Redesigning a minibinder against a Flavobacteriaceae DUF3887 protein

The starting design was an 89-residue minibinder that laid a strand and a helix against its target, a DUF3887 domain-containing protein from Flavobacteriaceae. Every structure and outcome here was computed, and none was measured.

Target: MNKIRLTFLILITCFFSFGQTKNYSEKEILENQRKTTVKIIVALQKNNDESILQYFDNINNDIHKKLKSCVAEIEKFKNSTMFSDVIVFDEGYNIFRCRYSDKTRARFQIDLYFHTENPNSKVVQIKTKTDQILKKEYKERMNSTEIPPAPPKPDGK

Starting binder: MSEDRPQLQVGIKENDDGSFDIAVGLKNVSEDVDEDFKDRIKDLAEEMADDLKPVKLAGGLSPVGRFSSLDAVEDFISEAMNKFEEALQ

Predicted complex (target, then binder):
Amino acid sequence: MNKIRLTFLILITCFFSFGQTKNYSEKEILENQRKTTVKIIVALQKNNDESILQYFDNINNDIHKKLKSCVAEIEKFKNSTMFSDVIVFDEGYNIFRCRYSDKTRARFQIDLYFHTENPNSKVVQIKTKTDQILKKEYKERMNSTEIPPAPPKPDGK
Amino acid sequence: MSEDRPQLQVGIKENDDGSFDIAVGLKNVSEDVDEDFKDRIKDLAEEMADDLKPVKLAGGLSPVGRFSSLDAVEDFISEAMNKFEEALQ
């Protein structure tokens, strides 16, 4: 009887159905989120906050105000700092932490929140830290009596 | 927090003429991976950048070159992600 073949066919069918389910890989999701982040940042640097509203999940007056604030802060620092990003992986979120930094510290920070599994690459929350806040945090870190262990130097022996 | 995870960093500066200066770097990788990636990015930059003039961006990132459009930058970022994953293997 074809019991073994039937079982094997069922397993192949189930596996084929899983293979037909389009699962976006973490790489594909992160790549799309980074492309969206770049588009947002470039537009803000051009004082063009309206062109990027499509990349936000829920548009409201607070988002409009936040984006205009970002334009103003970026204008202050873009020529004397370097933009870079880092991803903060926080349960349920990929946070693209964008910083405008000089040689000493970050001068302005924008956190763009994305859901970890959403291939649509829409920002669901935006948070910022101003120069004043970042300066205070920098000074607190430098003045701590329990200075965090320095990152290990590469052992150059 | 996953700051210990290997990551691709991208630095971007828009020029007055609308072009973009790009630099890239890796975080949390071994020296061997970093060197392999730099070789791969040099080749990619020669293929994709509009101008290879050295562009110095602060923050220790390796300059890539100048790109004439945002679409070109996005295409480069996609390929840089591929080279990053290849270097991790």
């Amino acid at each position: 009887m074809n019991k073994i073949r039937l079982t094997f066919l069922i397993l192949i069918t189930c596996f084929f159905s899983f293979g037909q389910t389009k699962n976006y890989s973490e790489k594909e999701i992160l790549e799309n989120q980074r492309k969206t982040t770049v588009k947002i940042i470039v537009a803000l640097q051009k004082n063009n906050d309206e062109s990027i509203l499509q990349y936000f999940d829920n548009i409201n007056n607070d988002i409009h105000k936040k984006l205009k604030s970002c334009v103003a802060e970026i204008e202050k620092f873009k020529n004397s700092t370097m933009f870079s990003d880092v991803i903060v992986f926080d349960e349920g979120y990929n946070i693209f932490r964008c910083r405008y930094s000089d040689k000493t510290r970050a001068r302005f920070q924008i956190d763009l929140y994305f859901h970890t599994e959403n291939p649509n690459s829409k920002v669901v929350q935006i948070k910022t830290k101003t120069d004043q806040i970042l300066k205070k945090e920098y000074k607190e870190r430098m003045n701590s009596t329990e200075i965090p262990p320095a990152p290990p130097k590469p052992d150059g022996k | 927090m996953s700051e210990d995870r290997p990551q691709l960093q991208v630095g971007i500066k828009e020029n007055d003429d609308g072009s973009f200066d790009i630099a890239v770097g890796l975080k949390n990788v071994s020296e061997d991976v970093d060197e392999d990636f730099k070789d791969r990015i040099k080749d990619l930059a020669e293929e994709m950048a509009d101008d290879l003039k050295p562009v110095k961006l602060a923050g220790g990132l390796s300059p890539v070159g100048r790109f004439s459009s945002l679409d070109a930058v996005e295409d480069f970022i996609s390929e840089a992600m591929n080279k990053f994953e290849e270097a991790l293997q």

The binder's first strand ran beside the target's strand around D85 and I87. Its second helix faced the target's helical residues K27, E31, R34, K35 and K39, and a binder loop rested on target M82.

Step 1. Introducing S2V into the binder lowered its predicted affinity for the target. The serine, in the N-terminal loop, had only grazed target I87 and F89. With valine, the binder could not be placed reliably, an effect those faint contacts did not explain.

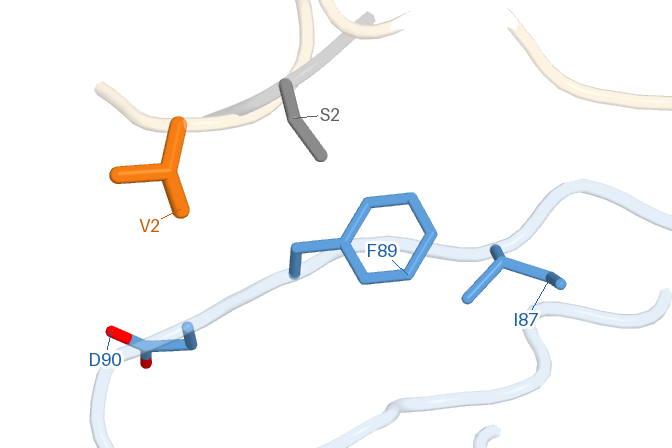
S2V near target I87, F89 and D90, with the old side chain gray, the new one orange and target residues blue. Each close-up shows one of several predicted models, with close polar atoms joined by dashes; the text counts only contacts that most of the models share.

Step 2. Carrying M1E+L8Y+A58I+E85R, the binder was predicted to be weaker than the best design so far, still the original. No dependable pose emerged. Binder E85 had formed a salt bridge with target K27, so arginine may have turned attraction into repulsion, though the other replacements could also have been responsible.

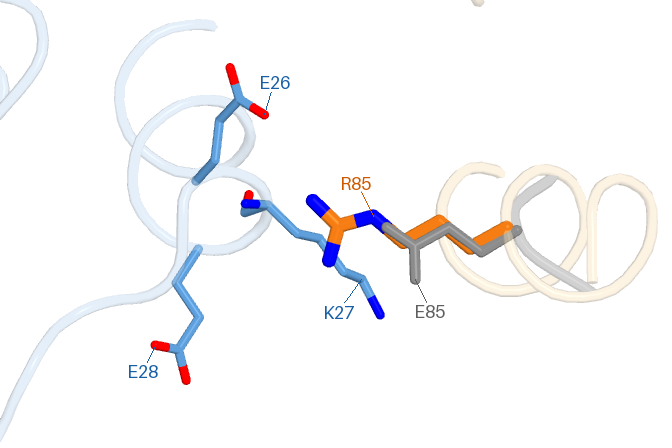
E85R, laid onto the earlier design's pose, near target E26, K27 and E28.

Step 3. With Q7M+Q9N+L57M, the modelled complex appeared far less stable than the best design so far, and its arrangement was uncertain. The binder's glutamines had hydrogen-bonded to the target backbone at I87 and D85, while its L57 lay against target M82. Methionine cannot donate such a bond and asparagine has a shorter reach, so the strand may have lost its anchoring.

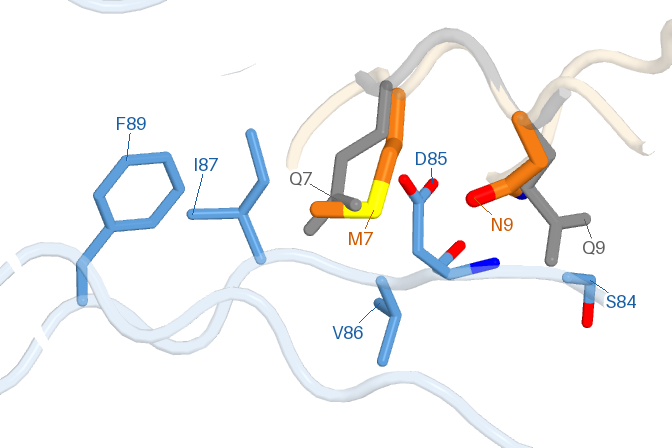
Q7M+Q9N, laid onto the earlier design's pose, beside target S84 to I87 and F89.

Step 4. Introducing A58K lowered the predicted affinity and left the binding position unresolved. The binder's loop alanine had sat against target M82. A long, charged side chain presumably suited that nonpolar contact poorly.

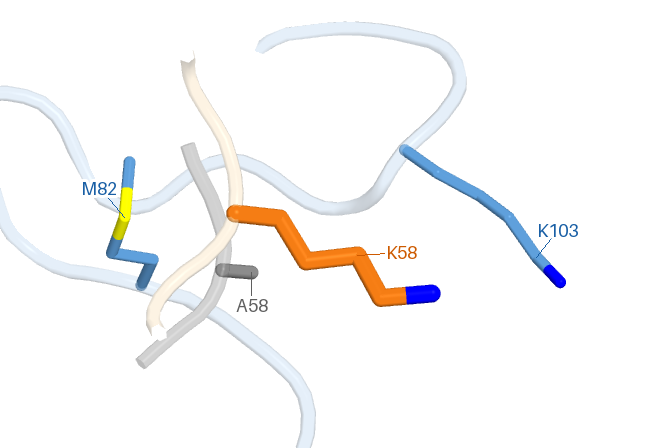
A58K near target M82 and K103.

Step 5. Carrying I12L+G59P+E74S, the binder was expected to be stronger, and it became the best design so far. On its first strand, leucine kept the isoleucine's contact with target V38 and also reached F83, while binder V10 gained a backbone hydrogen bond to target D85. The proline, like the glycine, hardly met target M82. Serine gave up the helix's salt bridge to target K39, so better strand packing may have outweighed that loss.

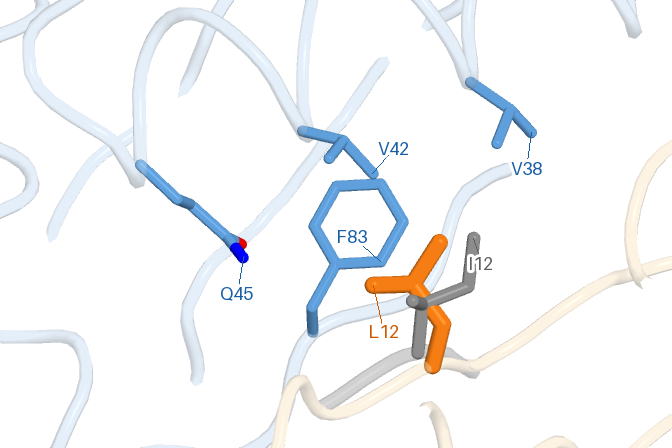
I12L among target V38, V42, Q45 and F83.

Step 6. With Q9S+G11F+K13R+E14L, the computed complex appeared more stable than the best design so far, and all four were kept. Serine preserved the hydrogen bond to the backbone of target D85, and phenylalanine lay on target S84, which glycine had only brushed. Position 13 made no lasting contact either way. L14 traded a salt bridge with target K46 for packing against Q45 and K46. Binder L12 left target V38 but paired its backbone with F83, suggesting that these replacements together helped the strands join.

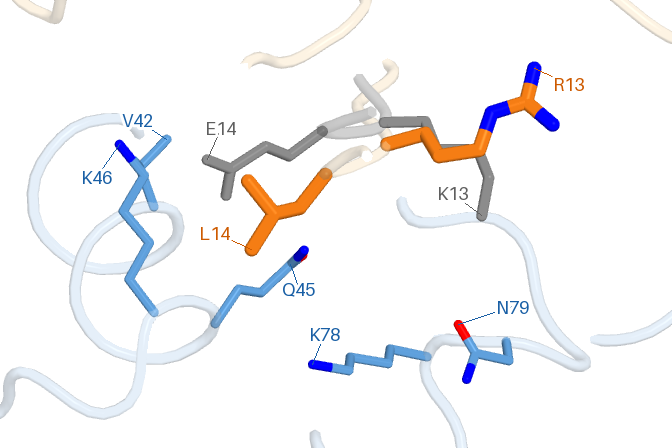
E14L+K13R near target V42, Q45, K46, K78 and N79.

Step 7. Introducing L12I sharply lowered the predicted affinity. Isoleucine kept both the packing and the backbone bond with target F83, and even added V38. Elsewhere, binder F11 reached target M82 and binder K27 left target V86. These contacts did not account for so large a drop, though branching next to the backbone may have made isoleucine an awkward fit.

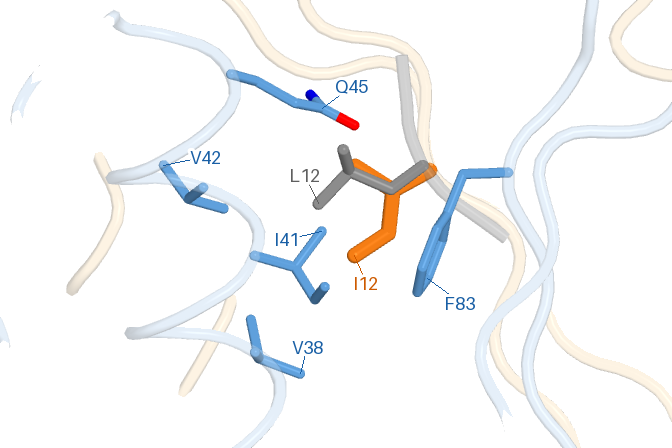
L12I among target V38, I41, V42, Q45 and F83.

Step 8. Carrying M81E+E85D, the binder was predicted to be stronger than the best design so far, and it took that place. On the second helix, methionine had leaned on target E31 and R34; glutamate stayed against E31 and formed a salt bridge with R34. The shorter aspartate still paired with target K27. Binder S78 lost its hydrogen bonds to target E31 and K35, but the new charge pairing plausibly more than compensated.

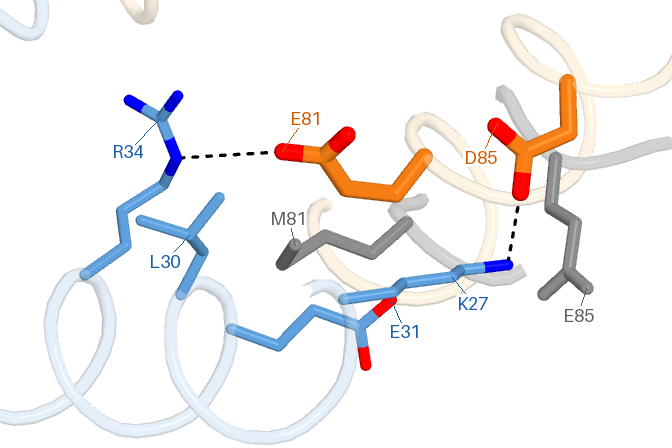
M81E+E85D facing target K27, L30, E31 and R34.

Step 9. With M1R+V10W+L12F+S78H, the modelled complex appeared less stable than the best design so far. Arginine gained a salt bridge with target D90, phenylalanine added packing on target V38, and histidine hydrogen-bonded to target E31. But tryptophan lost the valine's contact with target R34, and the whole binder shifted. Its S2 no longer paired with target F89, and its E3 let go of target V88 and R97. The bulkier strand residues may have forced that movement.

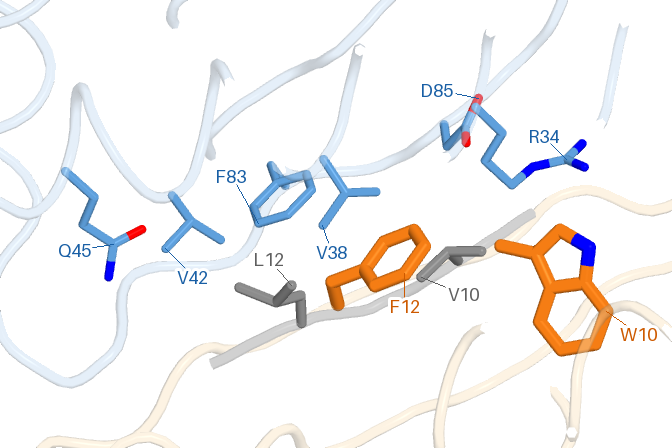
L12F+V10W near target R34, V38, V42, Q45, F83 and D85.

Step 10. Introducing F11V+E81R greatly lowered the predicted affinity, and no trustworthy pose remained. Valine offered less surface than the phenylalanine that had covered target S84, and arginine put a positive charge where glutamate had paired with target R34. Either could have done the damage.

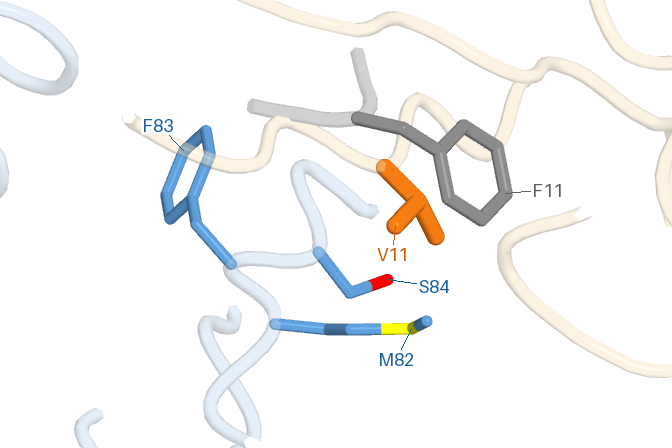
F11V beside target M82, F83 and S84.

Step 11. Carrying S2M+F11L+F20I, the binder was expected to be much weaker than the best design so far. Leucine still lay on target S84, but position 2 lost its backbone pairing with target F89, and binder M1 and E3 lost contacts too. On the second strand, isoleucine failed to keep the phenylalanine's hold on target V42, which binder L70 now touched. The interface seemed to have loosened at both ends.

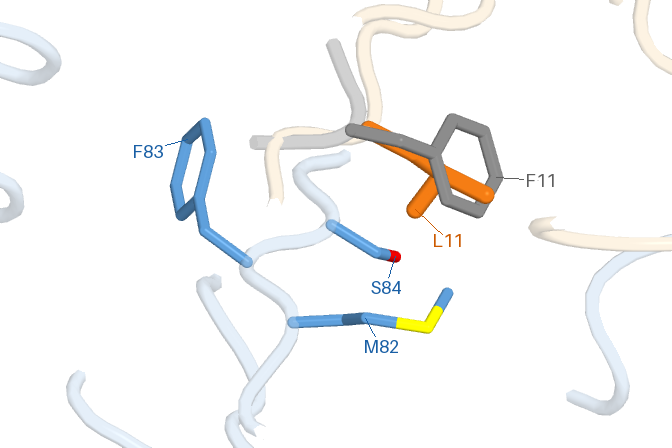
F11L next to target M82, F83 and S84.

Step 12. With R5A+Q7E+L8I+F11L, the computed complex appeared far less stable than the best design so far, and its geometry was unsettled. Alanine could not reproduce the arginine's salt bridge to target E26 or its reach to F89. Glutamate lacked the amide that had probably bonded to the backbone of target I87. Those losses offered an explanation, although the changes at positions 8 and 11 may have contributed.

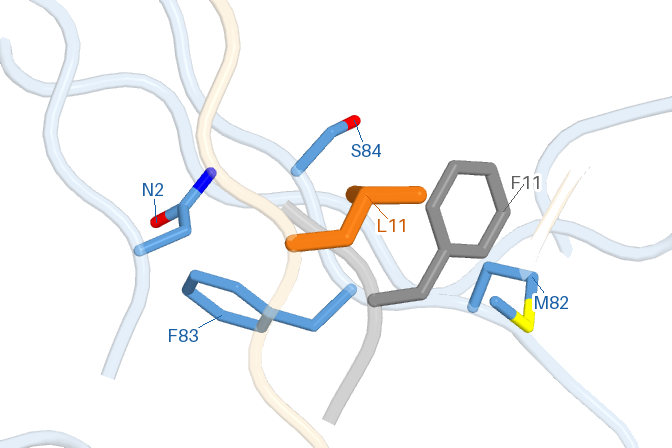
F11L near target N2, M82, F83 and S84.

Step 13. Introducing S74L raised the predicted affinity, and the replacement was carried forward. Serine had rested only on target K35, whereas leucine spread across K35, V38 and K39. Lysines have long hydrocarbon stems, so with the valine they probably offered a nonpolar patch. The gain came even though binder M1, E3 and L12 lost contacts with target D90, R97 and F83, respectively.

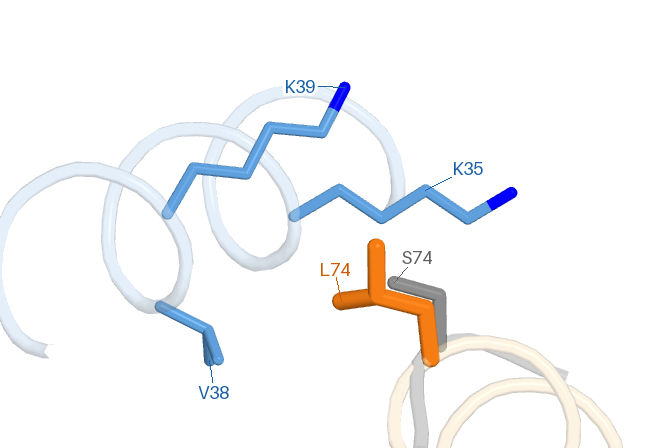
S74L against target K35, V38 and K39.

Step 14. Carrying L12I+L70F+I77V, the binder was predicted to be much weaker than the best design so far. Isoleucine packed against target V38 and F83. On the helix, phenylalanine pressed on target V38, K39 and V42 and valine on R34, where their predecessors had made only glancing contact, but binder L74 lost target K35. Crowding around V38 was possible, and L12I alone had already proved costly.

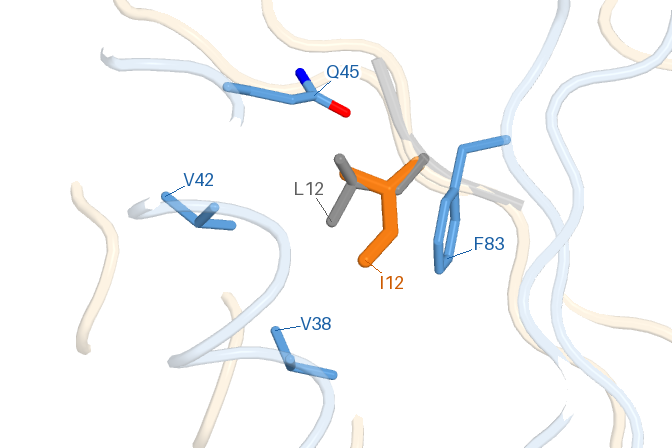
L12I near target V38, V42, Q45 and F83.

Step 15. With Q7Y+L12R+L14A, the modelled complex appeared far less stable than the best design so far, and the binder's placement was unclear. Tyrosine replaced the amide bonded to the backbone of target I87, arginine brought charge to the nonpolar area by target F83, and alanine removed most of the side chain lying on target Q45 and K46. Each was a plausible cause.

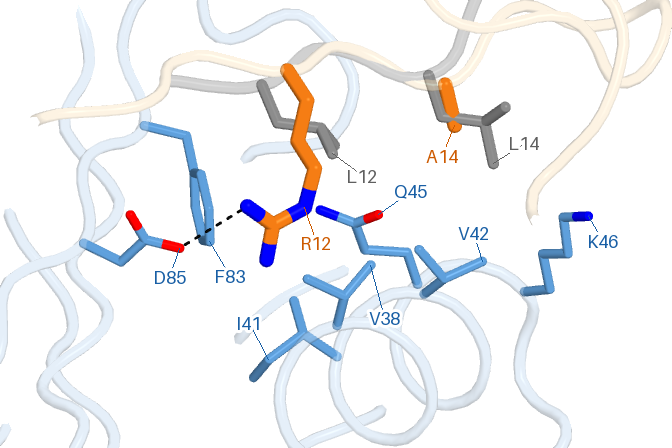
L12R+L14A near target V38, I41, V42, Q45, K46, F83 and D85.

Step 16. Introducing R5Y+L8V+L70K+E81A steeply lowered the predicted affinity and gave no credible pose. Tyrosine and alanine removed the charges that had paired with target E26 and R34, and lysine put a like charge near target K39. Position 8 had bonded to target R34 through its backbone, so the valine's role was harder to judge.

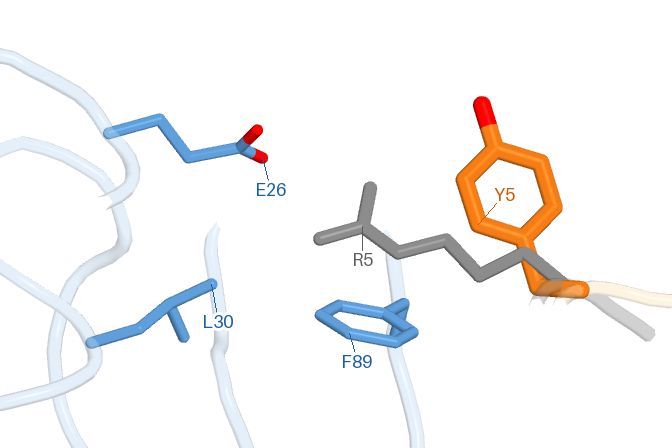
R5Y, laid onto the earlier design's pose, near target E26, L30 and F89.

The best design overall came from step 13, with a confidently modelled interface and far stronger predicted binding than the start. It carried Q9S+G11F+I12L+K13R+E14L+G59P+E74L+M81E+E85D.

Final binder: MSEDRPQLSVFLRLNDDGSFDIAVGLKNVSEDVDEDFKDRIKDLAEEMADDLKPVKLAPGLSPVGRFSSLDAVLDFISEAENKFDEALQ

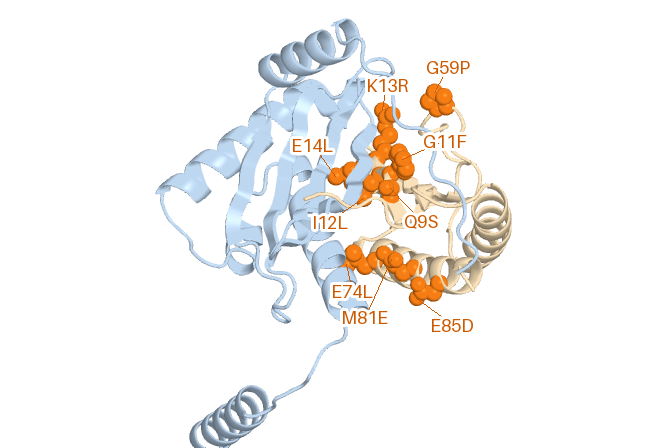
The whole final complex, with the target pale blue, the binder pale orange and side chains that differ from the start as orange spheres.

For this target, the predictions favored a binder strand paired with the target backbone at F83 and D85, extended by binder S2 at target F89 and fastened by the polar side chains of Q7 and S9. They favored nonpolar residues around it: binder V10 on target R34, F11 on M82 and S84, L14 on Q45 and K46, F20 on V42, and specifically leucine at 12. On the helix, they favored leucine at 74 across target K35, V38 and K39. Charges were best matched, with binder R5 facing target E26, and acidic residues at 81 and 85 facing target R34 and K27.

The clearest things to avoid were the replacements that lowered predicted affinity on their own: valine at 2, isoleucine at 12 and lysine at 58. Reversed charges at 81 or 85, large aromatics at 10, 12 or 70, and loss of R5 or Q7 also looked unfavorable, but were tested only alongside other changes.